The binder covers a patch of helix, strand and loop where acidic side chains lie beside leucines and tyrosines. This surface belongs to a flavin reductase-like domain-containing protein from the Bacteroidota/Chlorobiota group, and the binder is a 119-residue nanobody.

Target sequence: MKRPWNIPDMPVYSLATYKNMLNMNICTYVTALSMKPKLYGVAVYHHTQTLENVQESEYAILQLLHPSQYALVNVLGKKSGKNYDKQAYLSKKDLLQLWNDYEILKNISACLLLKKISFQQTGDHVLYVWEVEKYVSFHSEVLTTSILSEKKIIRI

Starting nanobody: QVQLVESGGGLVQAGGTLKLSCAASGSLSEFAVMAWYRQAPGKQRELVASIRGGGYTNYADSVKGRFTISKDNAENTLYLRMNSLKPEDTAVYYCKALSYRSGRRESYWGQGTQVTVSS

Predicted starting complex, target first:
């Protein structure tokens, strides 16, 4: 029997951050918090380049990944931005495009331009509250934790 | 305040070559991305090519293999070399630079340079 927090199938996101250069992680601790204003909660793991970038950035882009992008999780989720140049990797593979003057992944299902509002320490993560400034949807299919498990990228 | 000035546009016959330049008033190392856009009469402005800090480039499908973006950090100049020009390449070409300093997105545009390709 799966533990309670592993039973739900969860969308898989990438948070793109832009402190002098692009970094992208993988996150699933993401939830809508409010409709008016439109707010999202995104928890960021301690000891990551993403946390350092978010601490000094006003904006980030939350990307909802497409099922075809499951293999990117091995790079974006399993390599540290502190000692691996994710911008160079993504650029070399021709995986980036410009959207509202931000570098984002090609072929994603959706993305949101997030403005940082507040934060709170939450165990081994920091919960950031973000206001959605702009958004776009490209596809309705989304990458999920069940797909990652089926592809043997994670174990549930 | 960053200024971008394009030059090198003009009239050229189909199949010809042009090299556009974009001189920046500051160091190119301050920009995360530099790019060329173009706008034909009655059309929306479109991305043609981009280059980022490590020298990695991206091209629109319509120009891939014919156009080359490059930069010279010593001369603070962005270039677009256009080979095998076609009448559909006729447009005003704009230089653009993007900065993410201190987590703030800032963008700068040049005034544009006209490229006209005759058949």
């Amino acid at each position: 029997m799966k533990r309670p927090w592993n039973i739900p199938d969860m969308p898989v996101y990438s948070l793109a951050t832009y402190k002098n250069m692009l970094n992208m992680n993988i996150c699933t601790y993401v939830t809508a918090l409010s409709m008016k204003p439109k707010l999202y909660g995104v928890a960021v793991y301690h000891h990551t380049q993403t946390l350092e970038n978010v601490q000094e950035s006003e904006y980030a882009i939350l990307q909802l990944l497409h099922p075809s992008q499951y293999a990117l999780v091995n790079v974006l989720g399993k390599k540290s931005g502190k000692n691996y140049d994710k911008q160079a990797y993504l650029s070399k593979k021709d995986l980036l495009q410009l959207w509202n003057d931000y570098e984002i992944l090609k072929n994603i299902s959706a993305c949101l331009l997030l403005k940082k509002i507040s934060f709170q320490q939450t165990g081994d993560h920091v919960l950031y509250v973000w206001e959605v400034e702009k958004y776009v949807s490209f596809h309705s299919e989304v990458l999920t934790t069940s797909i990652l498990s089926e592809k043997k990228i994670i174990r549930i | 305040q960053v200024q971008l000035v394009e030059s090198g546009g003009g009239l050229v016959q189909a199949g010809g070559t042009l090299k556009l330049s974009c001189a920046a008033s500051g160091s190119l190392s301050e920009f995360a991305v530099m790019a060329w856009y173009r706008q034909a009469p009655g059309k929306q402005r479109e991305l043609v090519a981009s280059i980022r800090g490590g020298g990695y480039t991206n091209y629109a499908d319509s120009v891939k293999g014919r156009f080359t973006i490059s930069k010279d950090n010593a001369e603070n100049t962005l270039y677009l070399r256009m080979n095998s020009l076609k009448p559909e390449d006729t447009a005003v070409y704009y230089c653009k630079a993007l900065s993410y300093r201190s987590g703030r997105r800032e963008s700068y545009w040049g005034q544009g340079t006209q490229v006209t390709v005759s058949s």

Every structure here, and every verdict on whether a change helps or harms binding, is computed rather than measured. Residues are numbered sequentially along each chain, not by an antibody scheme. Each mutant is made from the incumbent, the best design so far, which at first is the starting nanobody. CDR1, CDR2 and CDR3 are its binding loops.

Binder Tyr100, in CDR3, rests against target Tyr18 and hydrogen-bonds to the backbone of target Glu103. A colleague thinks Tyr100Arg alters binding: is that true, and in which direction?

Result: Yes, predicted binding is far weaker, and the incumbent stays. The mutant has no reliable bound structure. A flexible, charged chain probably cannot replace the packing of one aromatic ring on another.

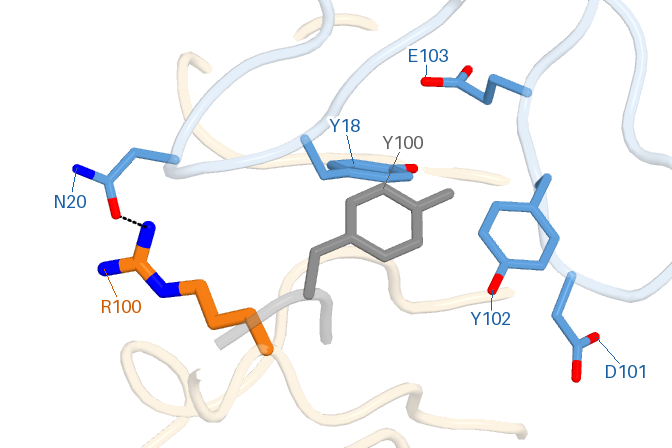
Tyr100Arg beside target Tyr18, Tyr102 and Glu103, with the old side chain gray, the new one orange and target residues blue. Each close-up shows one of several predicted models, with close polar atoms joined by dashes; a bond that most other predictions lack is treated as absent in the text.

Binder Leu28, in CDR1, makes no consistent contact with the target. Would you classify Leu28Ile as affinity-enhancing, affinity-reducing or neutral?

Result: About neutral in the prediction, and the change is not kept. Isoleucine makes no lasting contact either, so exchanging similar hydrophobic residues here plausibly matters little.

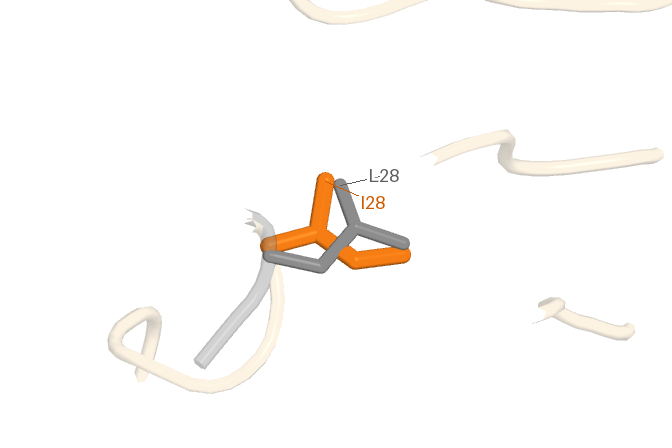
Leu28Ile, with no target residue near enough to be drawn.

Binder Val33, in CDR1, lies against target Glu103. Should Val33Gln worry us, please us or leave us indifferent?

Result: It should worry us, since binding is predicted to worsen greatly. No convincing complex emerges. Glutamine is longer and more polar, and may fit poorly where the compact valine sits.

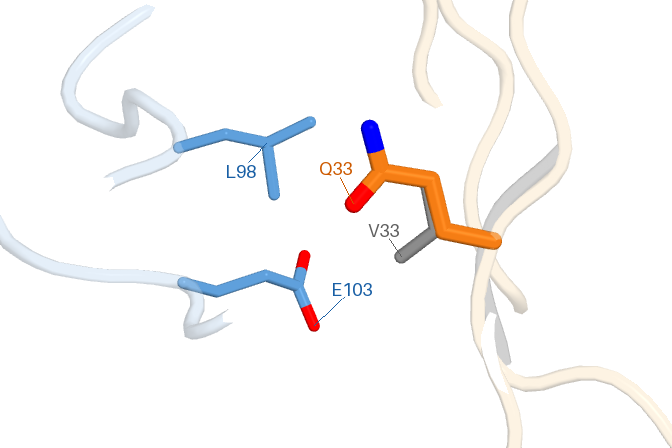
Val33Gln laid onto the incumbent's pose, beside target Leu98 and Glu103.

Binder Arg105, in CDR3, lies along target Asp101 and Tyr102 and forms a salt bridge with the aspartate. What verdict describes the predicted consequence of Arg105Phe for binding?

Result: Decline. It is a large one, with no dependable placement on the target. Phenylalanine could in principle pack against a tyrosine, but it cannot pair with a carboxylate, so the lost charge is a likely cause.

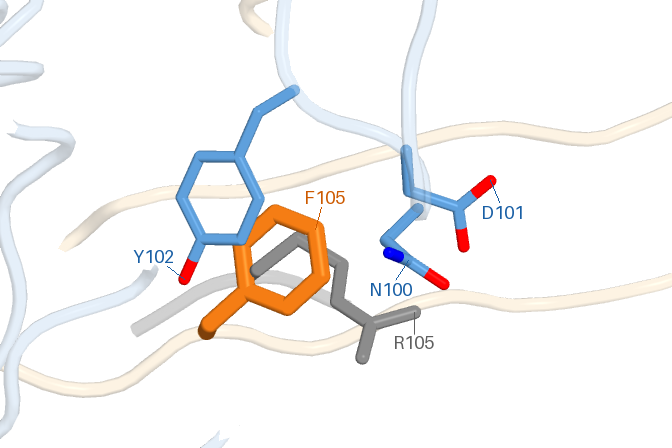
Arg105Phe beside target Asn100, Asp101 and Tyr102.

Binder Tyr56, in CDR2, covers the target helix at Ala88, Ser91 and Lys92, while binder Leu98, in CDR3, meets target Leu98 and Asp101. In short, what is the expected effect of Tyr56Glu+Leu98Phe?

Result: It is expected to diminish binding. The glutamate keeps only Ser91 of the helix contacts, while the phenylalanine keeps both of the leucine's partners. Gains elsewhere do not compensate: binder Leu47 meets target Leu98, binder Arg52 hydrogen-bonds to target Gln87, and binder Tyr100 reaches target Tyr102. Poorer coverage of the helix may be responsible, though neither change is tested alone.

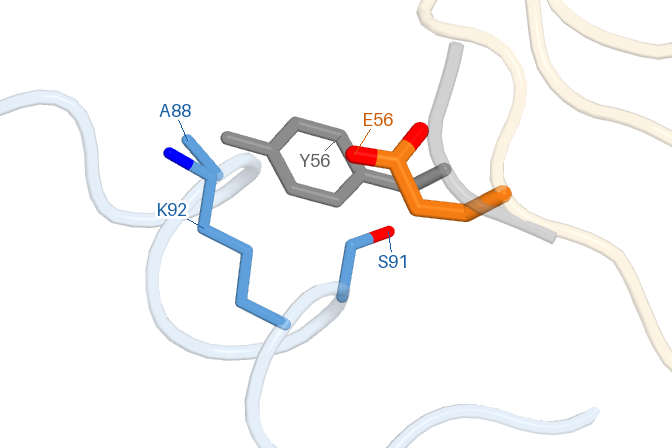
Tyr56Glu beside target Ala88, Ser91 and Lys92.

Binder Asn58, in CDR2, only grazes target Asp94, Leu96 and Lys106, whereas binder Leu98 sits against target Leu98 and Asp101. What would you expect from Asn58Trp+Leu98Arg?

Result: Expect much weaker binding. The mutant cannot be placed with confidence. Arginine may spoil the leucine-to-leucine contact despite the nearby aspartate, or tryptophan may crowd the edge of the interface.

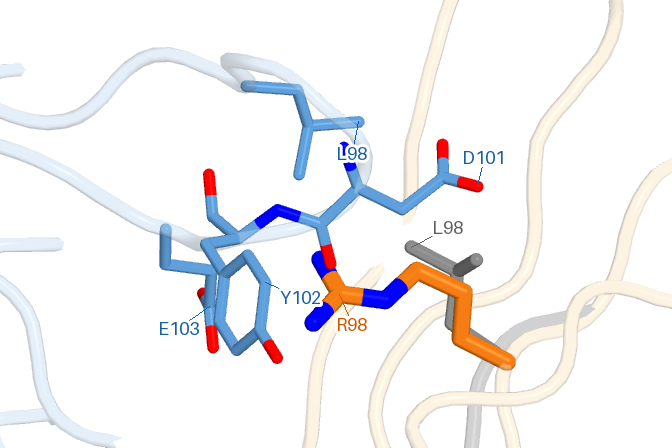
Leu98Arg laid onto the incumbent's pose, among target Leu98, Asp101, Tyr102 and Glu103.

Val33Ser puts a small polar residue where the binder's valine touches target Glu103. Is a colleague justified in thinking that binding will shift, and if so, which way?

Result: Yes, computed binding falls sharply, and no trustworthy pose remains. Since both the smaller serine and the longer glutamine fail, the position seems to favor valine's branched, nonpolar shape.

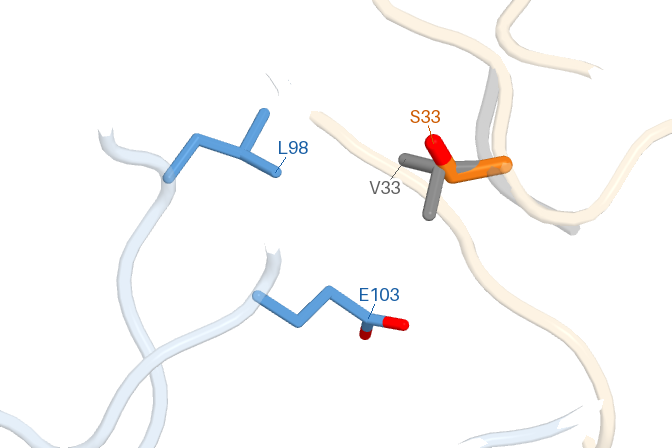
Val33Ser superimposed on the incumbent's pose, near target Leu98 and Glu103.

Tyr100Met replaces the binder residue that touches target Tyr18 and bonds to the backbone of target Glu103. Does it count as enhancing, reducing or neutral for affinity?

Result: Strongly affinity-reducing, by prediction. There is no settled complex to inspect. Methionine is hydrophobic but has neither ring nor hydroxyl, which suggests that nonpolar bulk alone is insufficient here.

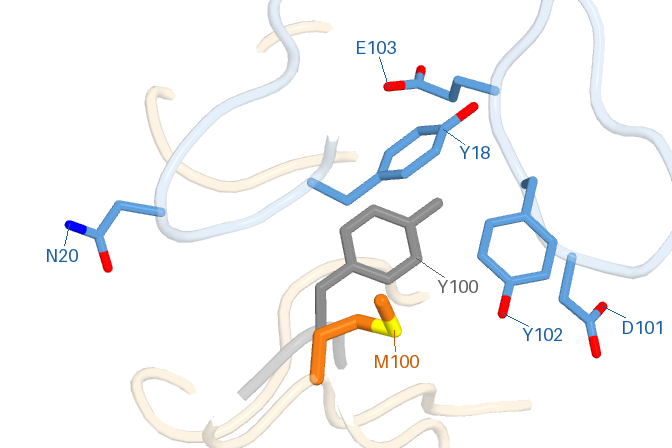
Tyr100Met beside target Tyr18, Asn20 and Glu103.

Binder Val33 leans on target Glu103, and binder Asn58 skims target Asp94, Leu96 and Lys106. Is Val33Glu+Asn58Lys cause for concern or for hope?

Result: Concern, as binding is predicted to become far worse. The bound arrangement is uncertain. The new glutamate may be repelled by target Glu103, in keeping with the other losses at this position, but the lysine's share is unknown.

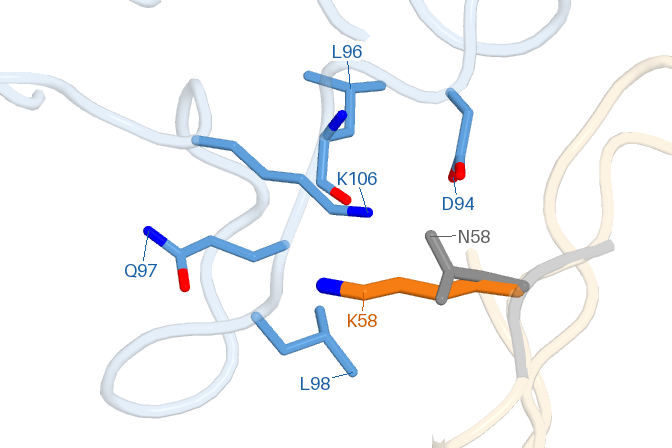
Asn58Lys laid onto the incumbent's pose, near target Asp94, Leu96 and Lys106.

Tyr56Gly+Tyr100Met replaces two binder tyrosines, the first on the target helix and the second at target Tyr18 and Glu103. What happens to modelled binding?

Result: Decline. The drop is steep and leaves no credible pose. Tyr100Met does comparable damage alone, so this mutant says little about glycine at binder position 56.

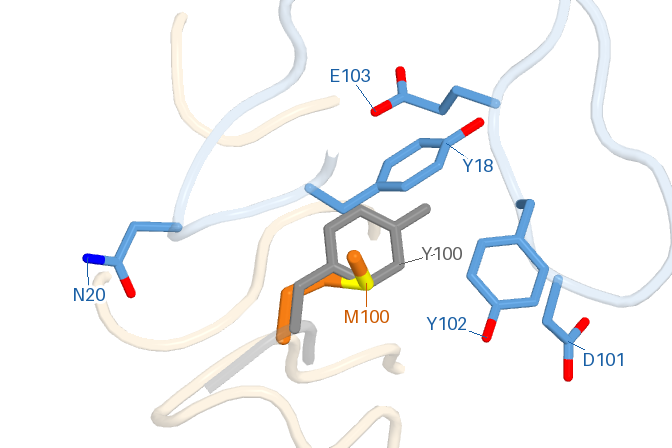
Tyr100Met superimposed on the incumbent's pose, near target Tyr18, Tyr102 and Glu103.

Binder Tyr56 contacts target Ala88, Ser91 and Lys92, and binder Leu98 contacts target Leu98 and Asp101. For a brief report, what effect should be expected of Tyr56Trp+Leu98Pro?

Result: It is expected to diminish binding greatly, and the new contacts cannot be assigned. Proline may distort CDR3 while giving up leucine's packing, and tryptophan may be too large for its site. The two effects cannot be separated.

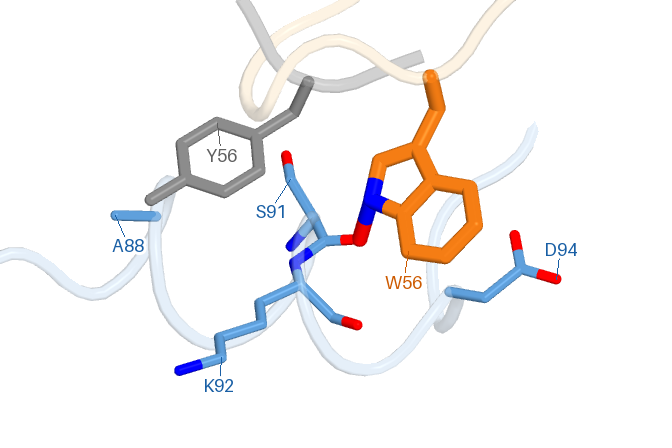
Tyr56Trp beside target Ala88, Ser91, Lys92 and Asp94.

Binder Arg52, in CDR2, lies on target Leu96 and forms a salt bridge with target Glu103, which binder Val33 also touches. What would you expect if Val33Arg+Arg52Phe were tried against the target?

Result: Expect far weaker binding, with no well-defined complex. An arginine at position 33 apparently does not stand in for the one at 52. Salt bridges depend on geometry as well as charge, although losing the valine could be enough to explain the result.

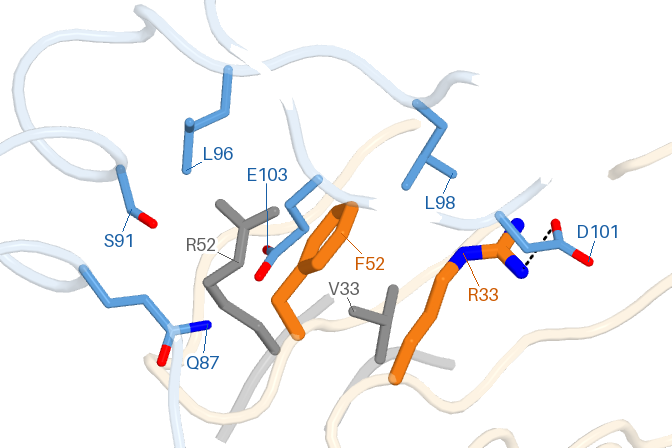
Val33Arg+Arg52Phe among target Gln87, Leu96, Leu98 and Glu103.

Binder Gly103, in CDR3, lightly brushes target Tyr18 and the stretch from Glu56 to Tyr59. A colleague believes Gly103Arg makes a difference to binding: do you agree, and is it for better or worse?

Result: The prediction agrees, and the difference is much for the worse. No reliable pose is found, despite the acidic target residues nearby. The loop may need glycine's small size or its backbone freedom.

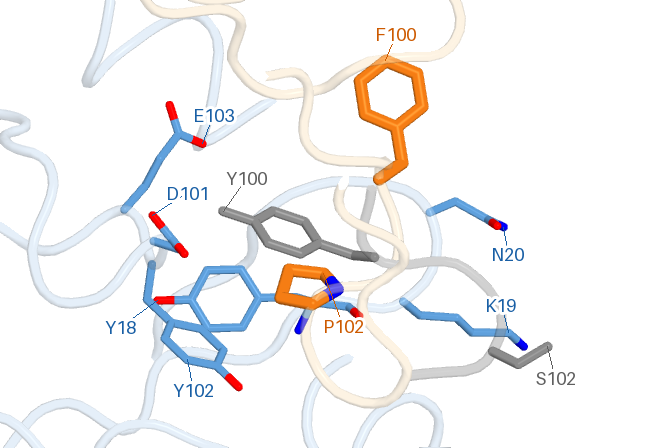
Tyr100Phe+Ser102Pro near target Tyr18, Lys19, Asn20 and Glu103.



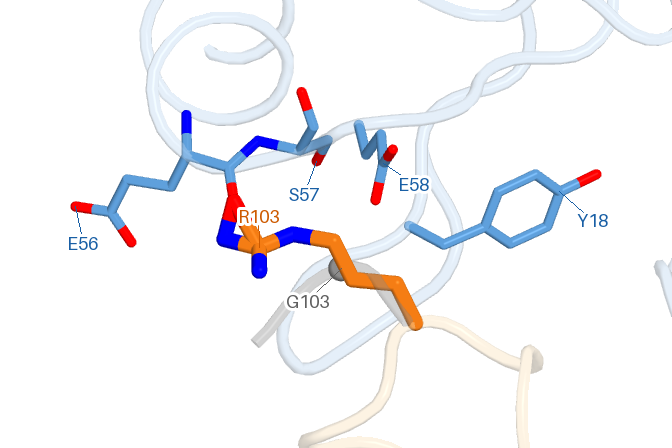
Gly103Arg beside target Tyr18, Glu56, Ser57 and Glu58.

One mutant precedes Gly103Arg in the order of testing and is made from the same incumbent. Binder Tyr100 engages target Tyr18 and the Glu103 backbone, and binder Ser102 just reaches target Asn20 and Glu56. How would you classify the effect of Tyr100Phe+Ser102Pro on affinity?

Result: Strongly reducing, as computed, with no dependable structure. Phenylalanine keeps the ring but lacks the hydroxyl, while proline restricts the loop and removes a backbone hydrogen-bond donor. Either could be responsible.

In CDR3, binder Ser99 has no regular target contact and binder Ser107 only grazes target Asp101. Should we be uneasy or hopeful about Ser99Gly+Ser107Ala?

Result: Hopeful, since binding is predicted to improve, and this mutant becomes the incumbent. Neither new residue gains a contact itself. Instead, binder Arg52 now packs against target Glu103, binder Tyr100 meets target Tyr102, and binder Ser102 forms a backbone-to-backbone hydrogen bond with target Glu58. The pair may let CDR3 settle more closely onto the surface, but neither change can be credited alone.

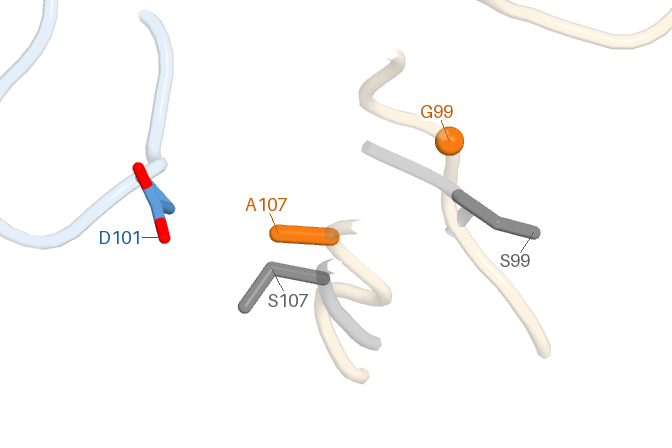
Ser99Gly+Ser107Ala, shown with target Asp101.

Binder Ala32, in CDR1, makes only glancing contact with target Glu103. Which verdict sums up the predicted effect of Ala32Lys on binding?

Result: Decline. The lysine hydrogen-bonds to the backbone of target Asn20, but binder Arg52 loses its packing against target Glu103. Accommodating the longer side chain may cost more than the new bond returns, and the change is dropped.

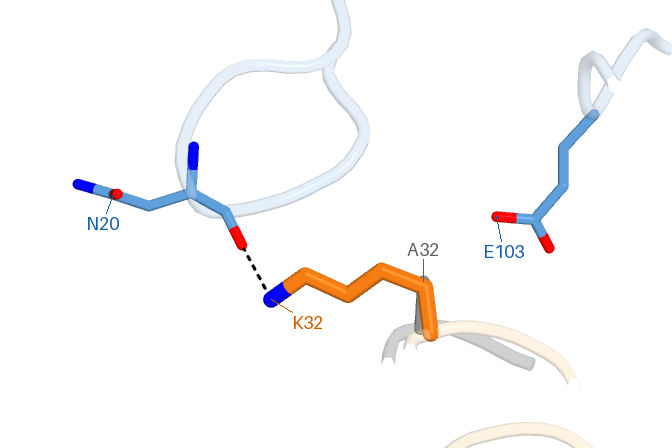
Ala32Lys beside target Asn20 and Glu103.

Binder Glu30, in CDR1, has no persistent contact with the target. Briefly, what is Glu30Ser expected to do?

Result: It is expected to enhance binding, and it joins the two changes already in the incumbent. Serine has no persistent contact either, yet binder Tyr100 gains packing against target Asn20 and Met21, and the backbone of binder Ser102 bonds to that of target Lys19. Removing a negative charge may ease the approach to an acidic surface, or the loops may simply shift.

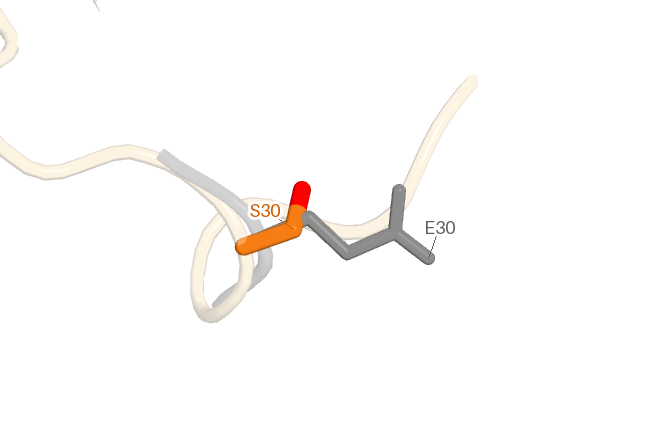
Glu30Ser, with no target residue close enough to appear.

Binder Lys96, at the start of CDR3, forms a salt bridge with target Asp101. What would you expect on applying Lys96Arg?

Result: Expect much weaker binding, so the lysine stays. Arginine preserves the salt bridge, but binder Tyr100 loses its contacts with target Asn20 and Met21. The bulkier charged group may displace the loop, so conserving charge need not conserve the fit.

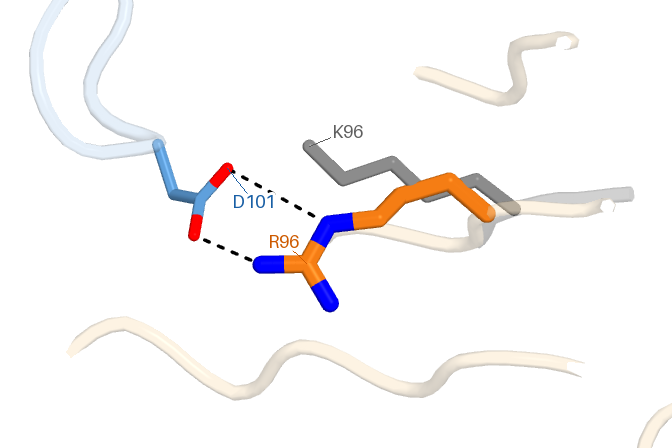
Lys96Arg beside target Asp101.

The best design overall carries Glu30Ser+Ser99Gly+Ser107Ala. It is predicted to bind far better than the starting nanobody, with moderate confidence in the modelled interface.

Final nanobody: QVQLVESGGGLVQAGGTLKLSCAASGSLSSFAVMAWYRQAPGKQRELVASIRGGGYTNYADSVKGRFTISKDNAENTLYLRMNSLKPEDTAVYYCKALGYRSGRREAYWGQGTQVTVSS

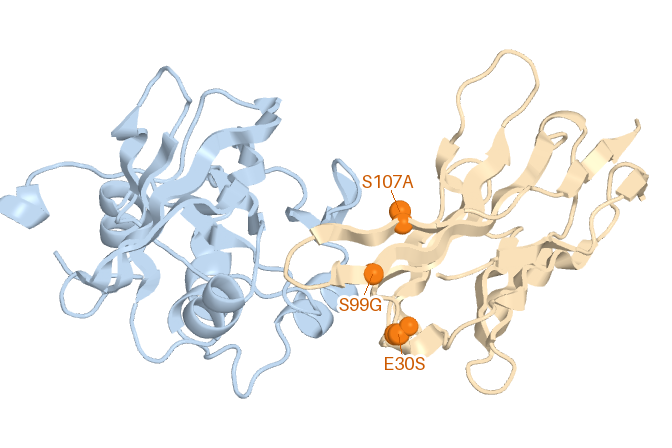
The whole final complex, with the target pale blue, the binder pale orange and the side chains that differ from the start as orange spheres.

The predictions favor a binder that meets this target's acids with precisely placed positive charges: Arg52 for target Glu103, Lys96 for target Asp101 and, in the final model, Arg104 for target Glu58. They also favor keeping binder Arg105, which ends up lying along target Asp101 and Tyr102 and bonding to the backbone of target Asn100.

Around these charges, the preferred binder residues are a compact nonpolar Val33 against target Glu103, Leu98 against target Leu98, and Tyr100 among target Tyr18, Asn20, Met21, Tyr102 and Glu103. Binder Tyr56 covers the helix, while Ser102 and Gly103 supply backbone hydrogen bonds. The case for binder positions 52, 56, 98 and 102 rests on contacts and paired changes, and that for 104 on contacts alone.

The predictions argue against polar or charged residues at binder position 33, non-aromatic replacements at 100, phenylalanine at 105, lysine at 32, and arginine at 96 or 103. They favor leaving the main contact residues intact and using small, uncharged residues at positions 30, 99 and 107, which hardly touch the target but appear to help the loops fit it.